The target was a DUF1667 domain-containing protein from Bacillota.

Target sequence: MMKELICIVCPKGCHLKVDETNDYSVTGNSCPKGAEYGHKELVNPTRTITTTVQLLNSKERRVSVKTSCDVAKDKIFEIMQIINQVQAKAPLHRGDVLIKHICQSDADLIVTKDVD

Starting minibinder sequence: GLKDLNPVIIEEPAGKDGSIYIGMLLDKNLKIVPMRSKFYKSKKEADEFIERFEAASVDEQMQMVLDMPNEKLHF

Co-folded model of the target and the binder:
């Protein structure tokens, strides 16, 4: 079965075709990066998340956080469920880890801003 | 309520030169506010979206939601 998507790696916007029945081989790309993008997007799509969490005991009500690396796209909803329940306490420093291996991924949830 | 919305930036790593940043809004029940999304080409612009939204009044937040384009995701 062939899946079609638009490559976002370069300005050409190639119309990629990915063959799920042939090891997710990619055609329609103009460069090797397009083939890599098409393959990864069908086999193991991942994303990095930046958002905020609730902050207790501070003038600021929320603090910005991010995942330390990309996470599986199909886990994003689950990860956001966990993030939305986090209640962090000041003081915090950029790089502080609030959750290690969030949702059993390789990613940590880390603080991106200093908060007193 | 709109004041309970949490802005989220999803970074799609399409290689070191081609990353895009997708801004979305979630309510406390994790329902996506009507599928509005915007692509940003720089992390700075995406981070500024989060900062502007959190600094905005409720009325300004509503206007920001209404002004968000509906750029289709490739899923």
């Amino acid at each position: 079965m062939m899946k079609e998507l638009i490559c976002i790696v370069c300005p050409k916007g190639c119309h990629l075709k990915v063959d799920e029945t042939n090891d997710y081989s990619v055609t329609g790309n103009s460069c090797p990066k397009g083939a890599e993008y098409g393959h990864k997007e069908l086999v193991n799509p991942t994303r990095t998340i930046t958002t905020t969490v609730q902050l207790l005991n501070s003038k600021e009500r929320r603090v910005s956080v991010k995942t330390s690396c990309d996470v599986a796209k199909d886990k994003i909803f689950e990860i956001m469920q966990i993030i939305n329940q986090v209640q962090a306490k000041a003081p915090l420093h950029r790089g502080d880890v609030l959750i290690k291996h969030i949702c059993q991924s390789d990613a940590d949830l880390i603080v991106t801003k200093d908060v007193d | 309520g709109l004041k309970d919305l949490n802005p989220v930036i999803i970074e799609e790593p399409a290689g070191k030169d081609g990353s895009i940043y997708i801004g979305m809004l979630l309510d406390k029940n994790l329902k996506i506010v009507p599928m509005r999304s915007k692509f940003y080409k720089s992390k700075k612009e995406a981070d500024e979206f989060i900062e502007r939204f959190e600094a905005a009044s409720v009325d300004e937040q509503m206007q920001m939601v209404l002004d968000m384009p509906n750029e289709k995701l490739h899923f």

All structures and outcomes described here were predicted computationally and assessed at the binding interface; none was measured.

## Step 1: Positions 11 and 75

Glu11Asp with Phe75Tyr roughly tied with the starting binder in predicted binding. Neither design could be placed reliably on the target, so no contacts could be assigned to the shorter acid in strand 1 or the added hydroxyl at the C terminus. The starting design remained the current lead.

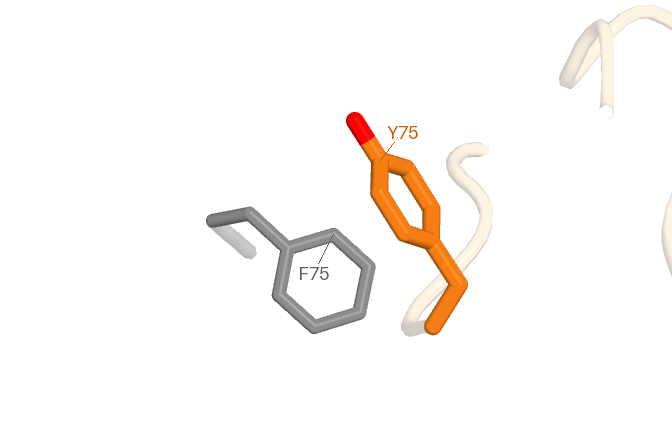
Phe75Tyr, with the old binder overlaid on the new pose (old side chain gray, new orange); target residues, blue in close-ups, are too distant to be drawn here. Only one of the repeated predictions is pictured each time, with dashes for its possible hydrogen bonds; only those that persist from model to model count as bonds in the text.

## Step 2: Positions 12 and 54

The Glu12Gln, Glu54Ile variant was predicted to engage the target far more strongly than the current lead. A defined pose emerged, with loop residue Gln12 lying against target Ile8, Tyr37 and Arg47 and hydrogen-bonding to the tyrosine. In helix 1, Ile54 rested on target Thr52, Val63 and Ser64. Uncharged side chains were probably easier to bury than glutamates, although neither substitution was tested alone. Both were carried forward.

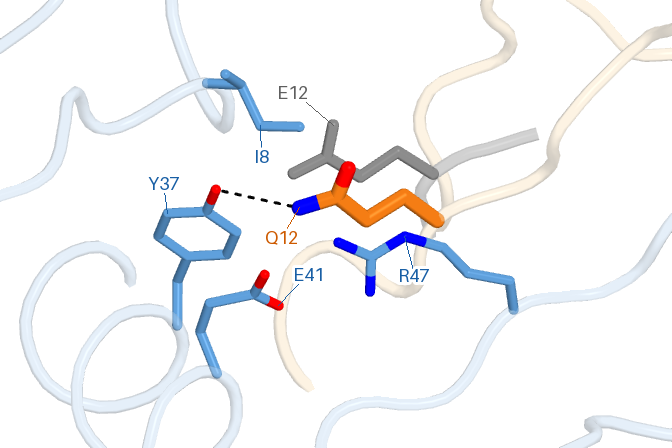
Glu12Gln with target Ile8, Tyr37, Glu41 and Arg47.

## Step 3: Position 47

Swapping in Asp47Leu gave a weaker predicted binder, and it was dropped. Both side chains only grazed target Thr50 from helix 1. Elsewhere, binder Val8 gained packing and binder Leu30 lost contact with target Asn84, but these mixed changes offered no clear explanation.

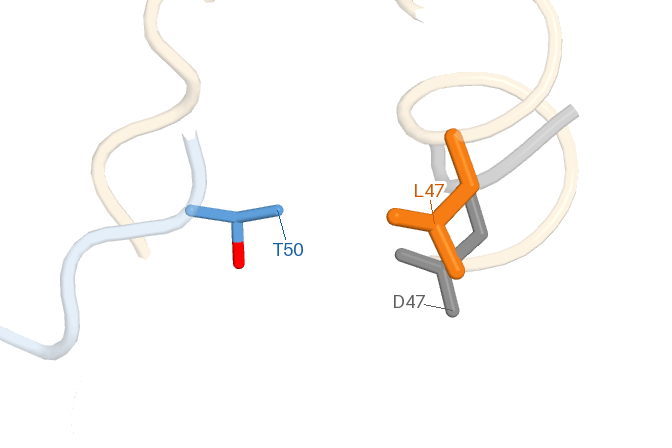
Asp47Leu beside target Thr50.

## Step 4: Positions 6 and 20

Computed scoring placed Asn6Asp with Ile20Met far below the current lead, and the variant had no dependable pose. In strand 1, Asn6 had hydrogen-bonded to target Thr51 and Thr52, including the latter's backbone, while Ile20 in strand 2 had touched target Ile8. Aspartate adds charge and lacks the amide's donor group, which may have broken that network, though Met20 could also have contributed. Neither was kept.

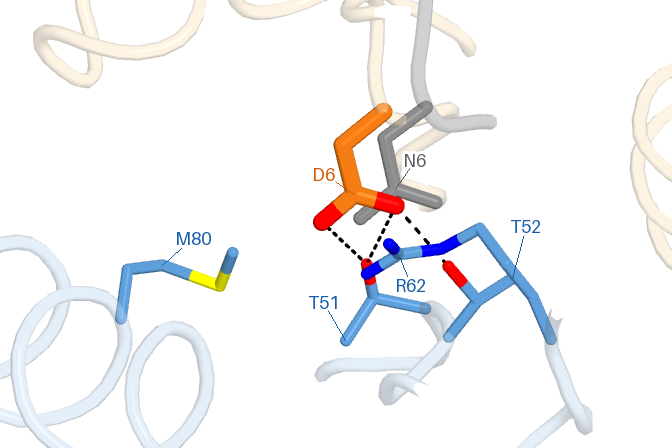
Asn6Asp with target Thr51, Thr52, Arg62 and Met80.

## Step 5: Position 11

Glu11Met held a large advantage over the current lead in predicted binding and was adopted. Either residue in strand 1 paired with the backbone of target Thr48 and packed against it. The pose moved, however, bringing binder Val8 onto target Thr51 and Met80 and binder Asn6 onto target Arg62. A like-charge approach between binder Lys43 and target Lys66 disappeared, as did a salt bridge between binder Glu51 and target Lys113. The benefit therefore seemed to come from reseating the binder.

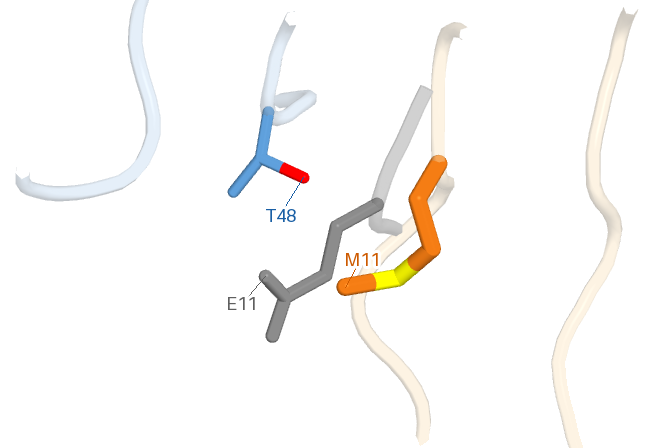
Glu11Met beside target Thr48.

## Step 6: Position 14

The Ala14Pro variant was modelled as engaging the target far less strongly than the current lead and was discarded. Ala14 had rested against target Ile8, whereas the variant found no reliable placement. Proline's ring restricts the backbone and may have distorted this loop.

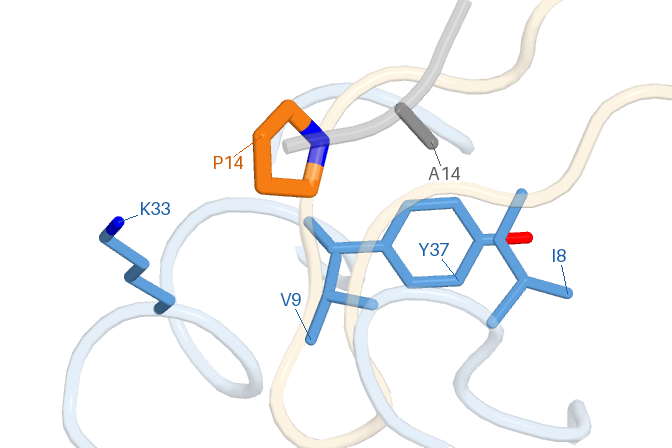
Ala14Pro overlaid on the earlier pose, with target Ile8, Val9, Lys33 and Tyr37.

## Step 7: Positions 3, 10, 11 and 57

Introducing Lys3Trp, Ile10Phe, Met11Gln and Ser57Lys produced a far weaker predicted binder. Trp3 lost the backbone hydrogen bond to target Arg61, and Lys57 lost a marginal contact with target Glu60. Gln11 preserved the pairing with target Thr48, while Phe10 retained target Arg47 and Ile76 and added Ile49. The pose shifted, possibly to accommodate the larger ring, but the cause was not isolated. The set was rejected.

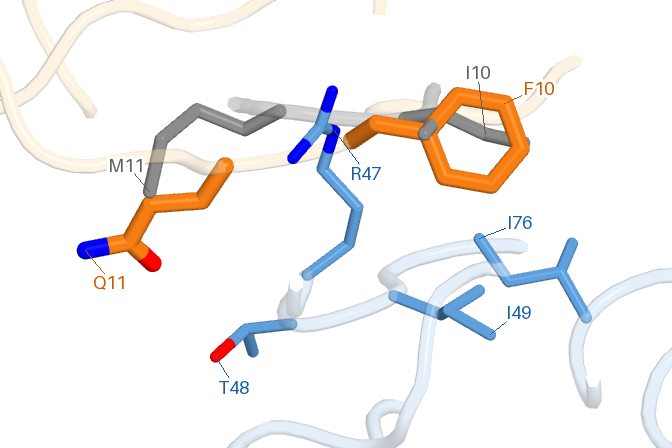
Ile10Phe and Met11Gln with target Arg47, Thr48, Ile49 and Ile76.

## Step 8: Position 8

The calculation placed Val8Asp far below the current lead. Valine in strand 1 had nestled against target Thr51 and Met80, and with aspartate no credible pose remained. Burying a carboxylate beside methionine probably cost hydration without supplying a compensating partner. Valine was retained.

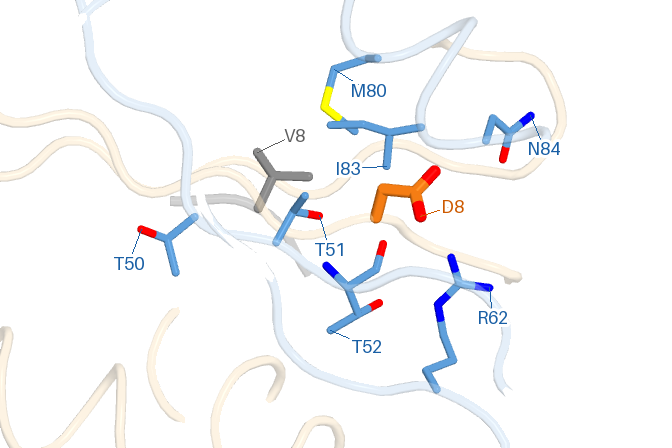
Val8Asp overlaid on the earlier pose, with target residues including Thr51, Met80 and Ile83.

## Step 9: Positions 16, 17, 18 and 20

For Lys16Glu, Asp17Gly, Gly18Pro and Ile20Glu versus the current lead, the predicted advantage went to the variant. The old loop had merely brushed target Lys33. Now Glu16 formed backbone-to-backbone hydrogen bonds with target Ile8 and Val9, Gly17 did so with target Ile8, and Pro18 lay against target Ile6 and Gly13. Glu20 gave up isoleucine's contact with target Ile8, but binder Met24 and Leu26 reached target Phe77, and binder Phe39 reached target Ile6. Flexible glycine beside rigid proline may have shaped the loop for backbone pairing. All four were carried forward.

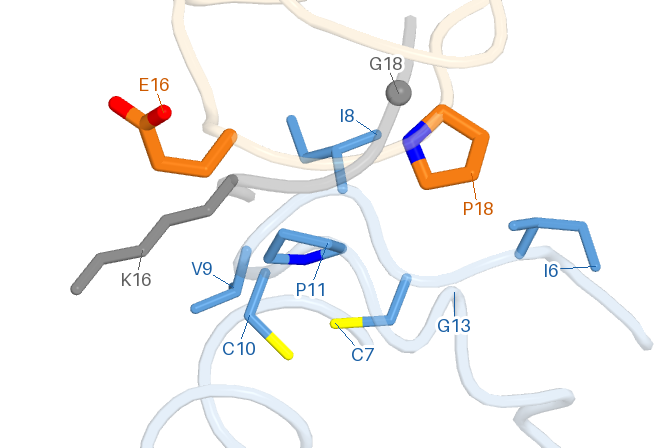
Gly18Pro and Lys16Glu, with the old binder overlaid on the new pose, near target Ile6, Ile8, Val9 and Gly13.

## Step 10: Positions 11, 16, 19 and 58

The Met11Tyr, Glu16Tyr, Ser19Ile, Val58Tyr variant was expected to bind far less strongly than the current lead. Tyr11 and Tyr58 kept their predecessors' contacts, and Ile19 lost only a glancing one with target Ile8. Tyr16 leaned on target Tyr37, but binder residues 16 and 17 no longer paired with the target backbone, which plausibly outweighed the aromatic contact. None was adopted.

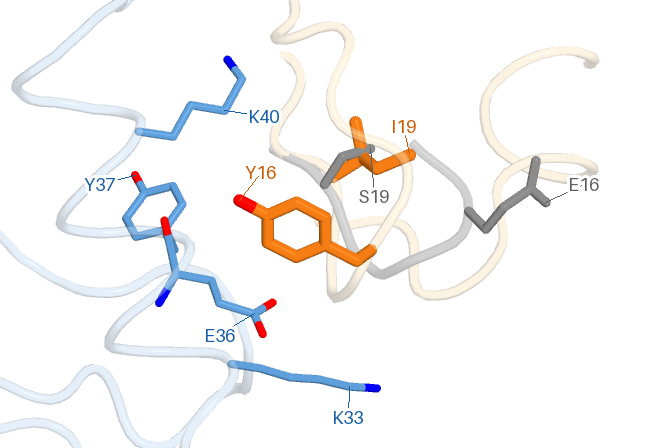
Glu16Tyr and Ser19Ile, with the old binder overlaid on the new pose, near target Lys33, Glu36, Tyr37 and Lys40.

## Step 11: Positions 16, 58, 61 and 75

With Glu16Ala, Val58Ala, Gln61Asn and Phe75Leu, predicted binding ended up far weaker. The pose moved and Ala16 lost its backbone pairing. In helix 2, Ala58 gave up packing against target Arg61 and Arg62, and Asn61 lost the hydrogen bond to target Ser64. Phe75 had covered target Glu4, Leu5, Ile6 and His15, whereas Leu75 only skimmed target Lys73. The smaller side chains apparently filled the interface less well and were not kept.

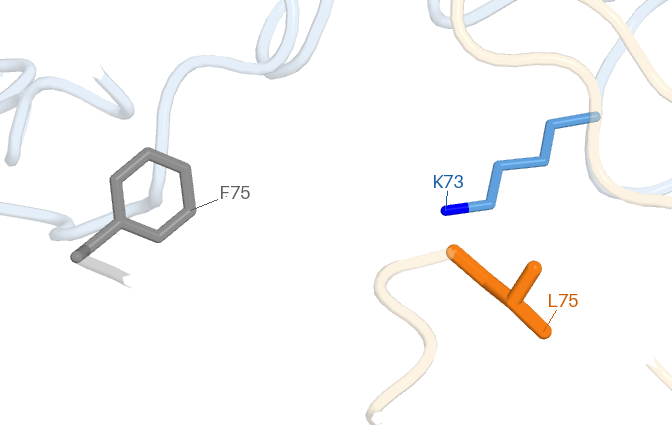
Phe75Leu, with the old binder overlaid on the new pose, near target Lys73.

## Step 12: Positions 6, 16, 54 and 75

Modelling ranked Asn6Leu, Glu16Leu, Ile54Leu and Phe75Asn far below the current lead, which stood. Leu6 touched target Thr52 and Met80 but could not reproduce asparagine's hydrogen bonds to target Thr51, Thr52 and Asn84. Leu16 lost the loop pairing, and Leu54 the backbone bond to target Ser64. Asn75 traded most of the ring's packing for hydrogen bonds to target Ile6 and Tyr37. The new contacts seemingly failed to offset the losses.

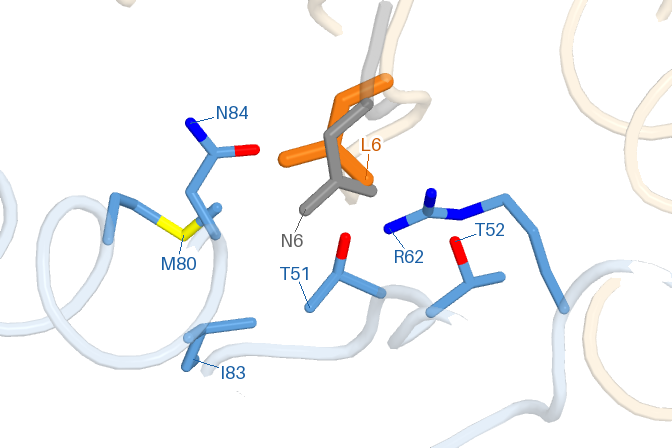
Asn6Leu with target residues including Thr51, Thr52, Met80 and Asn84.

## Step 13: Positions 13, 16, 61 and 75

Against Pro13Val, Glu16Lys, Gln61Asp and Phe75Leu, the current lead kept its place with a large predicted advantage. Val13 lost proline's contact with target Thr46, Lys16 the backbone pairing, and Asp61 the bond to target Ser64. Leu75 again left the target's N-terminal strand, and its backbone hydrogen bond to target Lys73 was apparently poor compensation.

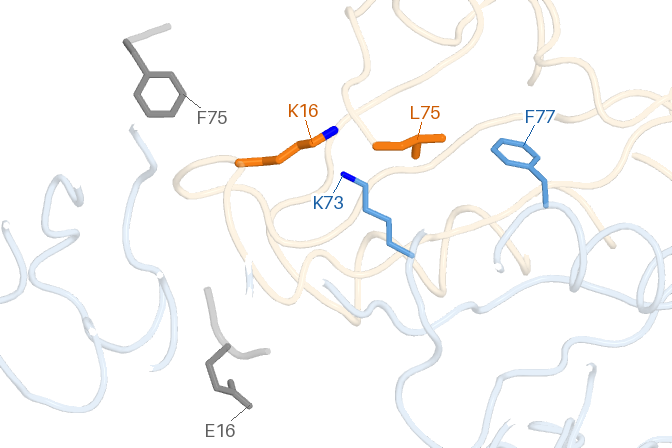
Glu16Lys and Phe75Leu, with the old binder overlaid on the new pose, near target Lys73 and Phe77.

## Step 14: Position 53

The Phe53Tyr variant was predicted to engage the target about as strongly as the current lead. Either ring in helix 1 sat against target Thr50, suggesting that the hydroxyl was tolerated but added little. Backbone hydrogen bonds to target Lys113 appeared elsewhere, while some packing against target Phe77 was lost. Phenylalanine stayed.

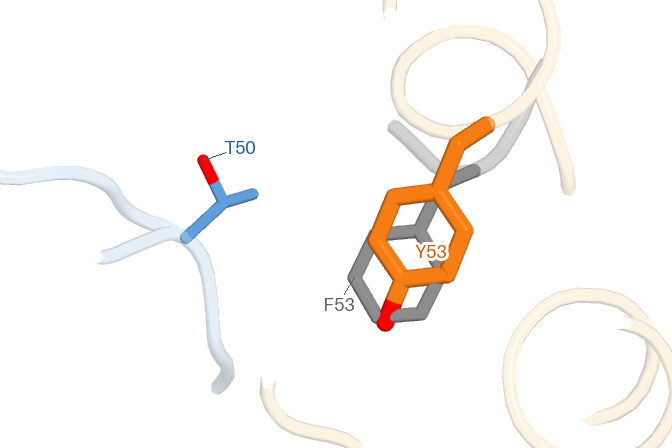
Phe53Tyr beside target Thr50.

## Step 15: Positions 16, 30, 39 and 55

Swapping in Glu16Met, Leu30Phe, Phe39His and Ala55Arg left a far weaker modelled binder. Phe30 matched leucine's contacts with target Phe77, Met80 and Gln81, but binder Met24 and Leu26 left that patch, perhaps crowded out. Met16 lost the backbone pairing, and His39 in strand 3 lost target Ile6. Arg55 exchanged a backbone bond to target Lys113 for a presumably repulsive approach to target Arg94. The set was dropped.

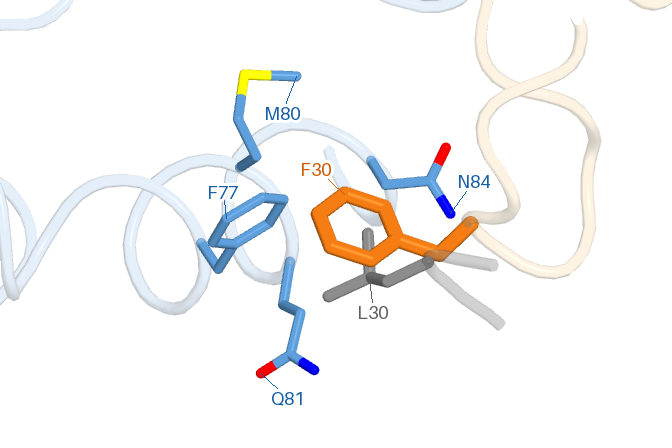
Leu30Phe with target Phe77, Met80, Gln81 and Asn84.

## Step 16: Positions 17 and 74

Computed scoring put Gly17Tyr with His74Thr below the current lead, and neither was retained. Binder position 74 made no lasting contact in either form. Tyr17 met target Pro11 but lost glycine's backbone bond to target Ile8, and its neighbors lost their links to target Val9 and Gly13. The loop may have depended on glycine's conformational freedom.

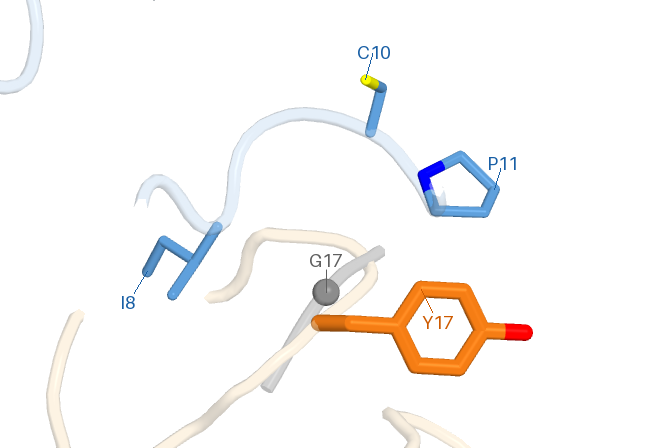
Gly17Tyr with target Ile8, Cys10 and Pro11.

## Step 17: Positions 3, 12, 58 and 59

Lys3His, Gln12Met, Val58Thr and Asp59Pro were at a large predicted disadvantage to the current lead and were rejected. His3, Thr58 and Pro59 all disengaged from target Arg61, removing a backbone hydrogen bond, packing and a salt bridge, respectively. Met12 still filled its site but lacked the hydrogen bond to target Tyr37. The pose also shifted, and no single substitution could be blamed.

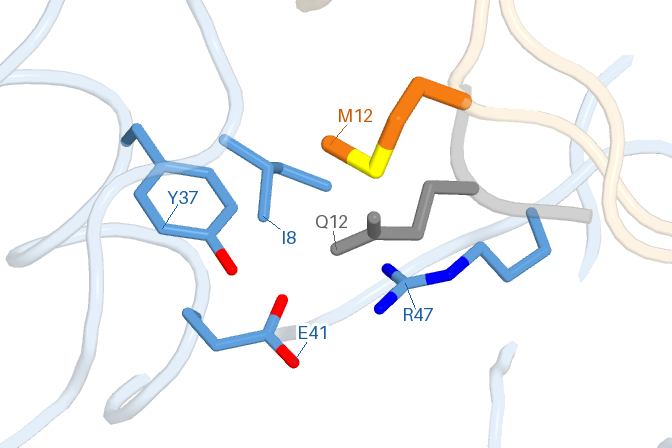
Gln12Met with target Ile8, Tyr37, Glu41 and Arg47.

## Final design and target preferences

The best design came from step 9 and was predicted to bind far better than the start, with a confidently modelled interface. It carried Glu11Met, Glu12Gln, Lys16Glu, Asp17Gly, Gly18Pro, Ile20Glu and Glu54Ile.

Final sequence: GLKDLNPVIIMQPAGEGPSEYIGMLLDKNLKIVPMRSKFYKSKKEADEFIERFIAASVDEQMQMVLDMPNEKLHF

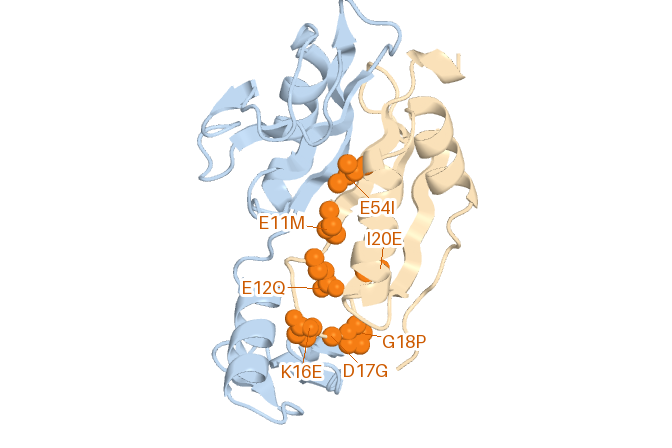
The final complex, with the target pale blue, the binder pale orange and side chains that differ from the start as orange spheres.

The predictions favored backbone pairing in two regions. Binder strand 1 ran along target Thr48 to Thr52, preferring a hydrogen-bonding amide at position 6, a compact hydrophobe at 8 and methionine over glutamate at 11. The binder's Glu16, Gly17, Pro18 loop lay along the target around Ile8 and Val9. Every replacement of Glu16 lost that pairing, although each came with other substitutions.

Around this core, the favored binder had a neutral amide at 12 for target Tyr37, aliphatic residues at 24, 26 and 30 for target Phe77, isoleucine at 54, and an aromatic ring at 75 for the target's N-terminal strand. Binder Val58 and Asp59 offered packing and opposite charge to target Arg61, and binder Gln61 reached target Ser64. These preferences rested on contacts and grouped substitutions.

The predictions argued most directly against aspartate at binder position 8, proline at 14 and, less strongly, leucine at 47. More tentatively, they disfavored bulk at 17, shorter side chains at 58 and 61, and positive charge at 55.